# Fitting a minibinder to a bacterial carrier domain

The site on this bacterial carrier domain-containing protein posed a mixed chemical problem. Its helices and loops displayed greasy side chains among many acidic groups and several basic ones. Covering nonpolar surface is generally favorable, but stripping water from a neighboring charge is costly unless that charge finds a partner.

The target sequence was: MPKVLSQDEKKEIYEHIRRFLSEELDVPMEDIGPDTKIIDDLKGDSMIYLELVEDFRKKYDVKVEISMIGRYLQKHPVYTVGQTAQVVYDIVERGDSLVVSDAEPSKPGN

The starting design, a 77-residue helical minibinder, was: NDAEEDIRELLQFLQDQLDYFESDEFLRMLRRKRRGRKRRRVNIMRQLYAYFRREAADTPYAAEPESQVRRLEEIAQ

Backbone model:
Amino acid sequence: MPKVLSQDEKKEIYEHIRRFLSEELDVPMEDIGPDTKIIDDLKGDSMIYLELVEDFRKKYDVKVEISMIGRYLQKHPVYTVGQTAQVVYDIVERGDSLVVSDAEPSKPGN
Amino acid sequence: NDAEEDIRELLQFLQDQLDYFESDEFLRMLRRKRRGRKRRRVNIMRQLYAYFRREAADTPYAAEPESQVRRLEEIAQ
């Protein structure tokens, strides 16, 4: 059930994440950008990452269990809104292969 | 033992979330926020407890979450 997300769909996902954080953490939308740190800047908690992923896992009928996504995030920590959005894109587009092929993940450059 | 340590960390995380649900901070948030936020976290915790049961079945921790799951379902009402 892997999917290729269009740029419009990615933009919708990103805007949904911003809206969720704004409502959940009581922060103005204009203070939330791709480099904003969810815990450090917005005073979120680690459960928020799972809440966001769960919404999109359900929307796109991703078969990967939330627990496996949690383990993936433990090994590949993310900090910013933009990084969180990228994880959602990857989970939707790659699904199970993201978790299974975790043995040698590509690192981002500096 | 890395697998046993992962199980203990998950159990501690779940306990911390249950304690947060009963905290004054969370109760204040509920008065300001919709019930859907609580339901979302409860649903995720149910899935994590299901995972825990599968992974911990053959360990000394297999029965540890029974009281926690009862607490979660009481909170969910």

All structures and binding effects here were computed, and none was measured. Each variant made one swap in the incumbent, meaning the best binder design up to that point.

## 1. I44H

Binder I44, on helix 3, lay against target M47, L50, E51 and E54. I'd call I44H a heavy loser for predicted binding. No reliable bound structure emerged, so I can only infer that a polar imidazole was a poor substitute for an aliphatic side chain beside the target's methionine and leucine.

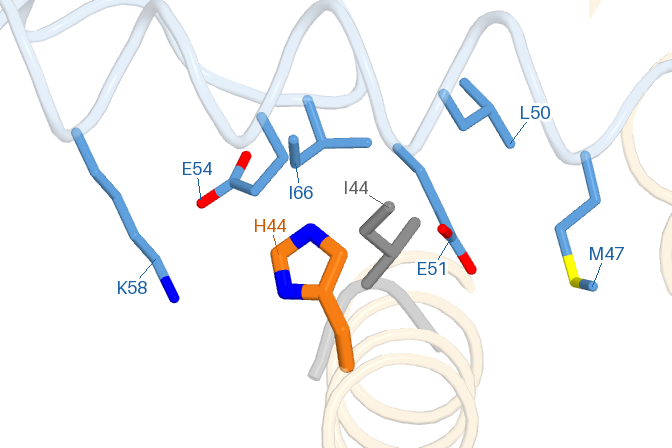
I44H is shown with the old side chain in gray, the new one in orange, and target M47, L50, E51, E54, K58 and I66 in blue. Dashes in these pictures mark polar contacts in a single prediction; the text follows the consensus of the predictions, so the two can differ.

## 2. L10M

On binder helix 1, L10 had no consistent contact with the target. The computed verdict on L10M was a gain. The methionine rested against target Q74, and binder F13 picked up target S46. A longer, unbranched side chain probably spanned a gap that leucine could not. This variant became the incumbent.

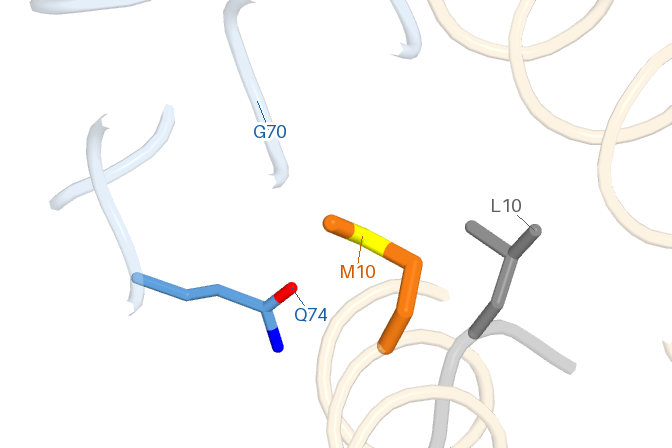
L10M is shown beside target G70 and Q74.

## 3. G36R

Binder G36 sat in helix 3 and made no lasting target contact. Modelled in complex, the G36R variant looked like a much stronger binder. The arginine formed a salt bridge with target E24. Binder K33 also engaged that glutamate, including its backbone, and paired with target D26, while binder R34 and R37 gave up some contacts.

Positive charge likely suited this acidic edge, and replacing glycine may also have steadied the helix. The incumbent now carried L10M and G36R.

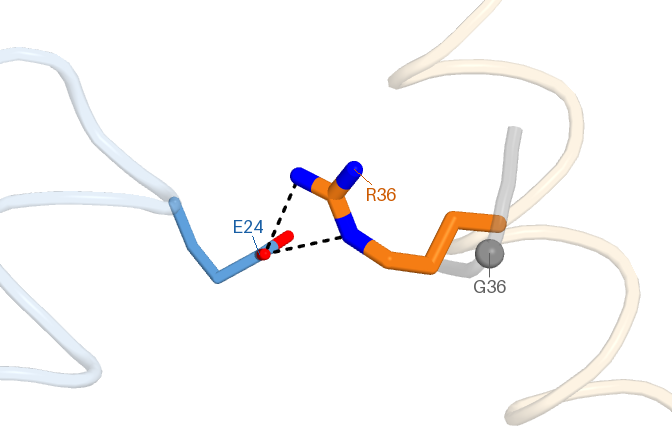
G36R is shown with target E24.

## 4. E9N

Binder E9, on helix 1, only grazed target Q74. E9N left predicted affinity about where it was. Asparagine grazed the same residue, and although a few contacts shifted elsewhere, the charge at this peripheral position seemed to matter little. The incumbent stayed.

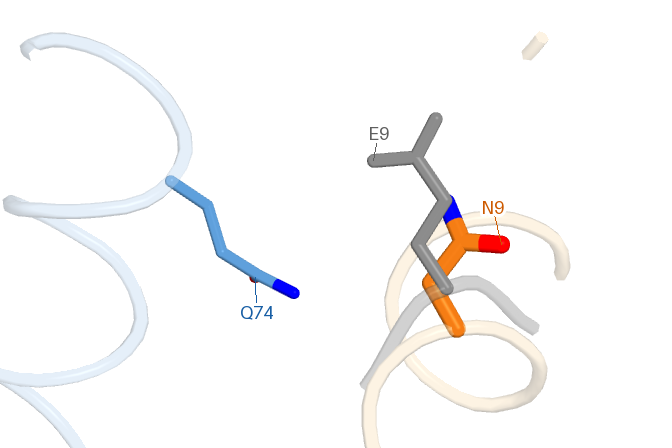
E9N is shown next to target Q74.

## 5. R41E

From helix 3, binder R41 formed salt bridges with target D45 and E51 and lay against M47 and E51. I'd rate R41E a major setback for predicted binding. The complex could not be modelled with confidence. The likely cause was charge reversal, which would put a carboxylate between two others and turn attraction into repulsion.

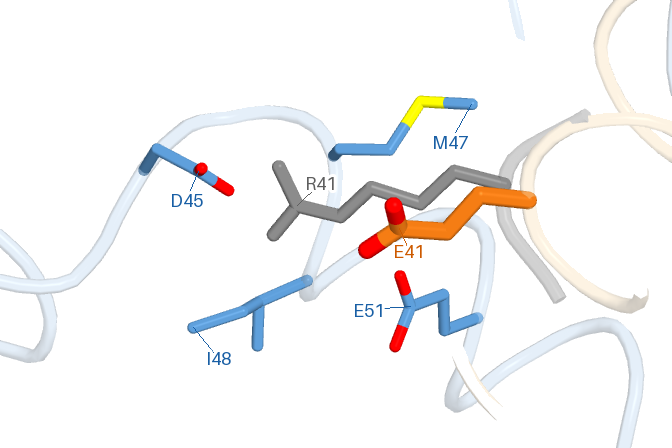
R41E is shown among target D45, M47, I48 and E51.

## 6. Y20A

Binder Y20, on helix 1, just brushed target D45. For Y20A, the computed verdict was a large loss. Alanine made no regular target contact, and binder K33 lost its links to the target's E24 backbone and D26, though other contacts appeared. These changes hardly explained so big a drop. Perhaps the ring had supported the binder's own helical packing.

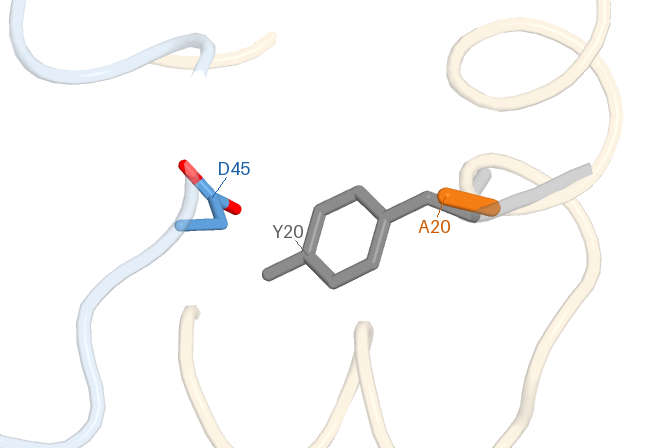
Y20A is shown near target D45.

## 7. Q17M

Binder Q17 leaned on target M47 from helix 1. In the modelled complex, Q17M seemed no different as a binder. Methionine covered the same residue, suggesting that a long, flexible side chain could serve with or without an amide. The swap was not carried forward.

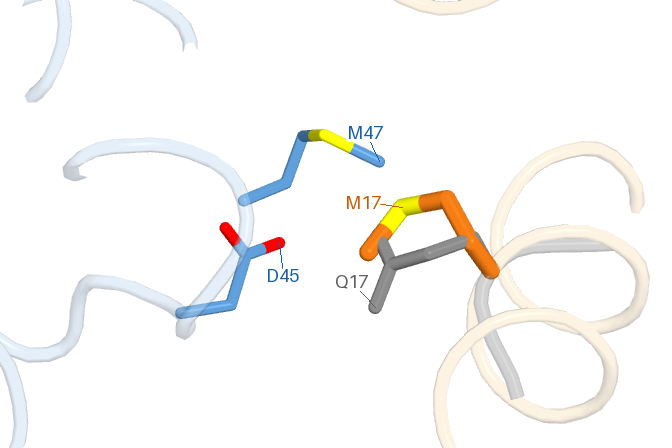
Q17M is shown with target D45 and M47.

## 8. R41H

This swap put histidine in place of binder R41, the partner of target D45 and E51. R41H sharply weakened predicted affinity. Histidine still touched target M47 and hydrogen-bonded to both acids, while binder R37 took over the salt bridges. Histidine is shorter and mostly uncharged at neutral pH, so the site apparently favored a long cation at position 41 itself.

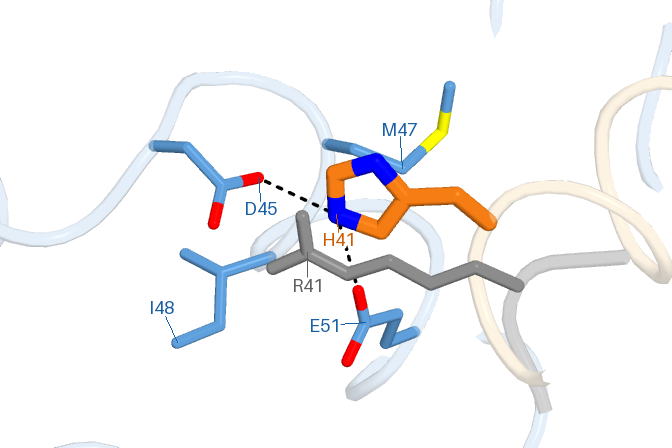
R41H is shown among target D45, M47, I48 and E51.

## 9. E55D

Binder E55, on helix 3, formed a salt bridge with target R71. I'd put E55D far behind the incumbent for expected binding. There was no trustworthy complex to inspect. Aspartate kept the charge but was one methylene shorter, so it may have fallen short of the arginine. Its lower helix propensity could also have hurt.

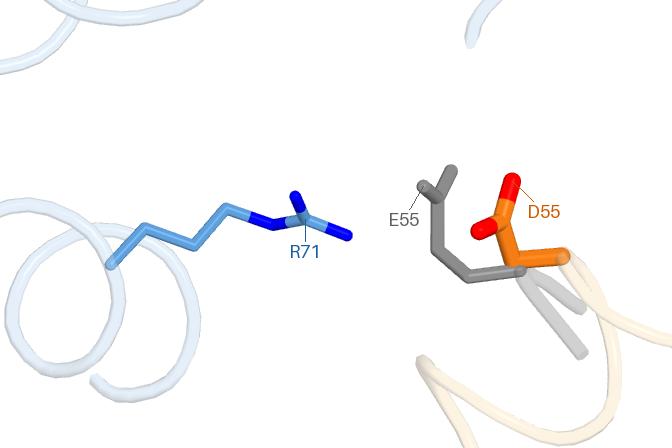
E55D is shown beside target R71.

## 10. Q17T

Here threonine replaced binder Q17, which rested on target M47. The prediction for Q17T came back as a steep loss, with no dependable placement of the binder. Since methionine had been tolerated, the missing amide was an unlikely culprit. More plausibly, short, beta-branched threonine lacked the reach and sat poorly in the helix.

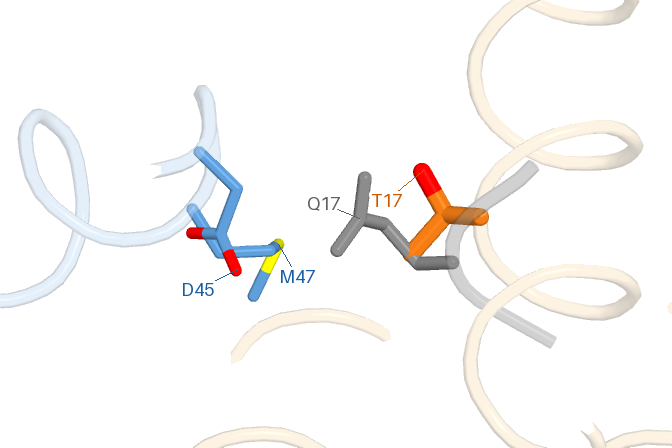
Q17T is shown with target D45 and M47.

## 11. R41I

Binder R41 combined charge pairing to target D45 and E51 with packing against M47 and E51. The R41I variant, modelled with the target, appeared to bind far more weakly. Isoleucine preserved the packing but not the salt bridges, and binder R37 abandoned target E24 for those two acids. Together with the glutamate and histidine results, this suggested that position 41 needed its positive charge.

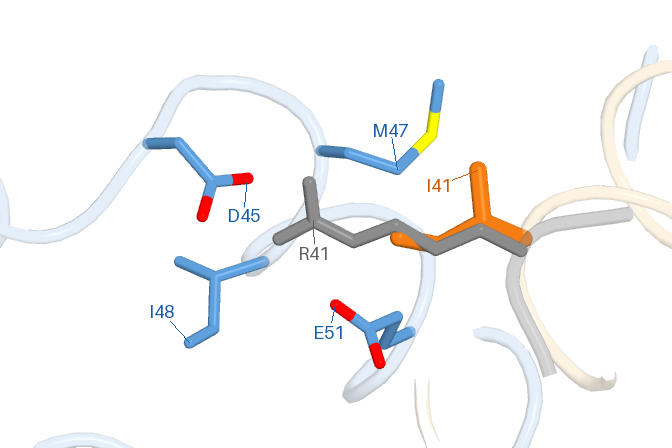
R41I is shown among target D45, M47, I48 and E51.

## 12. Q47M

In the incumbent, binder Q47 on helix 3 sat against target I66. Q47M cut predicted affinity severely and yielded no convincing bound arrangement. That lone nonpolar contact did not explain the result. However, the glutamine had hydrogen-bonded to target E54 and R57 in the starting design, so its polar tip may have mattered.

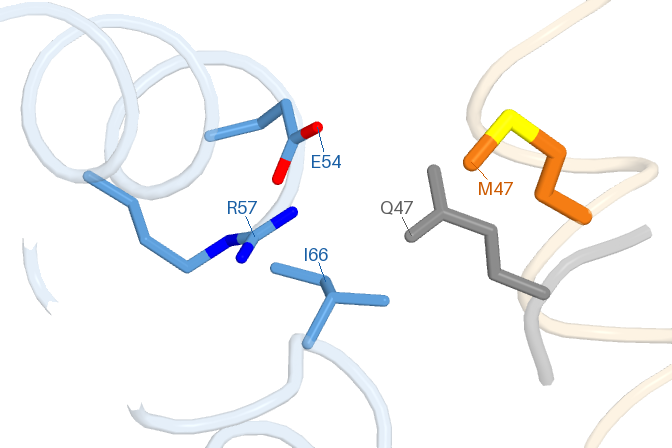
The Q47M variant is laid onto the earlier design's pose, with target E54, R57 and I66.

## 13. L48M

Binder L48, on helix 3, touched target I66 and S67. I'd call L48M a winner for predicted binding. Methionine kept target S67 and traded I66 for L50. Nearby, binder I44 reached target I66, binder Q47 hydrogen-bonded to target E54, and binder Y51 met target E65.

The flexible side chain probably fitted this nonpolar patch better and let its neighbors settle. L48M joined L10M and G36R in the incumbent.

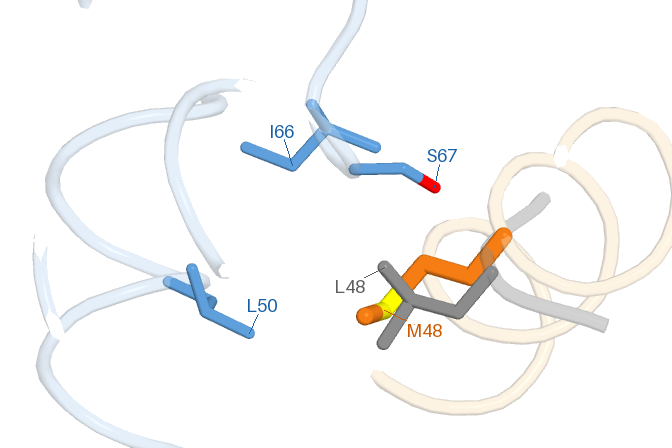
L48M is shown with target L50, I66 and S67.

## 14. E9N

E9N was tried again in the updated incumbent, where binder E9 still only skimmed target Q74. The computed verdict was neutral. Asparagine made the same glancing contact, which supported the idea that this position contributed little in either background. The incumbent kept E9.

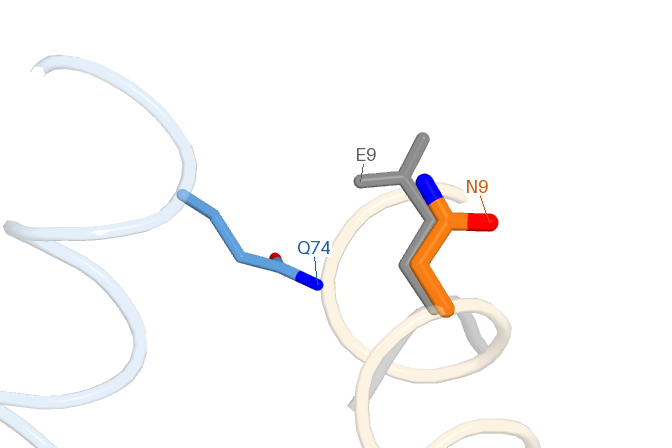
E9N is shown beside target Q74.

## 15. F13T

From helix 1, binder F13 covered target S46, M47 and L50. Modelled against the target, F13T seemed a weaker binder. Threonine scarcely reached target S46, and binder I44, Y51 and F52 each lost some packing. The large ring likely both shielded the nonpolar patch and helped seat helix 3.

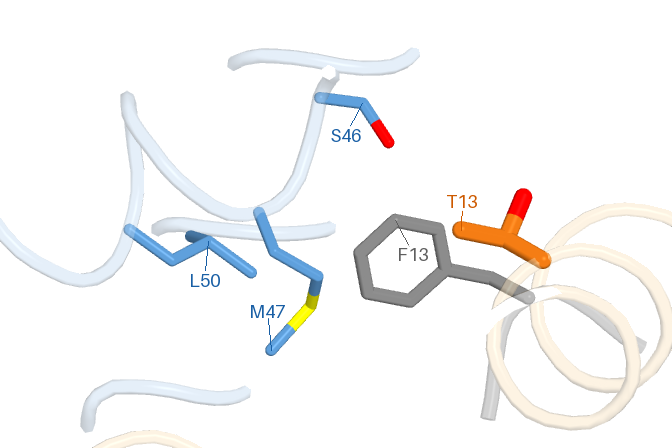
F13T is shown with target S46, M47 and L50.

## 16. I44Y

Binder I44 was by now nestled among target M47, L50, E51, E54 and I66. I44Y greatly reduced expected affinity. Tyrosine touched only the two glutamates, and binder Q47 lost its hydrogen bonds to target E54 and R57. As with histidine, a bulkier, more polar ring seemed a poor fit for a space that suited isoleucine.

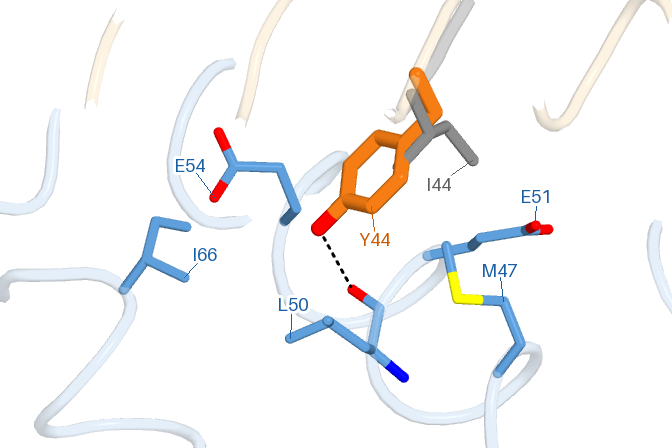
I44Y is shown with the old binder laid onto the new pose, alongside target M47, L50, E51, E54 and I66.

## What this target wants from a binder

The best design carried L10M, G36R and L48M, and it ranked far above the start for predicted binding, with a confidently modelled interface.

Its sequence was: NDAEEDIREMLQFLQDQLDYFESDEFLRMLRRKRRRRKRRRVNIMRQMYAYFRREAADTPYAAEPESQVRRLEEIAQ

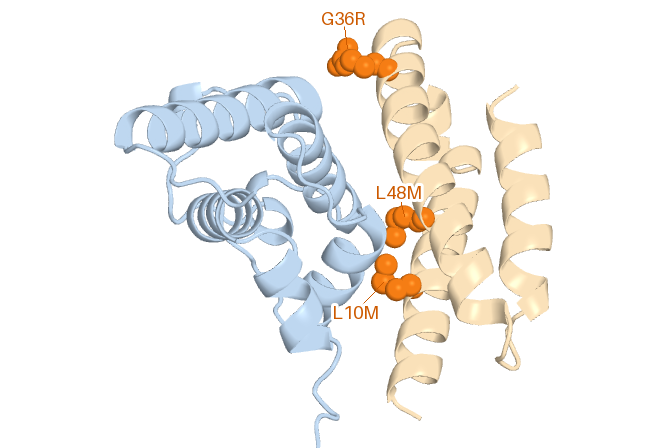
The whole final complex is shown with the target in pale blue, the binder in pale orange, and the L10M, G36R and L48M side chains as orange spheres.

At the center, the predictions favored well-fitted nonpolar cover for target M47, L50 and I66. That meant a compact aliphatic residue at binder position 44, a large ring at 13 and a flexible methionine at 48. Binder position 17 accepted either glutamine or methionine, and methionine at 10 extended the interface to target G70 and Q74.

Around that center, they favored long side chains with complementary polar ends. Binder R41 paired with target D45 and E51, binder R36 with target E24, and binder Q47 with target E54 and R57. Binder D6, K33, R37, R40, Y51, F52 and R54 also made contacts, but no swap tested their importance.

On the binder, the predictions argued against polar rings at 44, removing the positive charge at 41, threonine at 13 or 17, and methionine at 47. They also disfavored shortening Y20 or E55, even though neither was a steady contact in the final interface.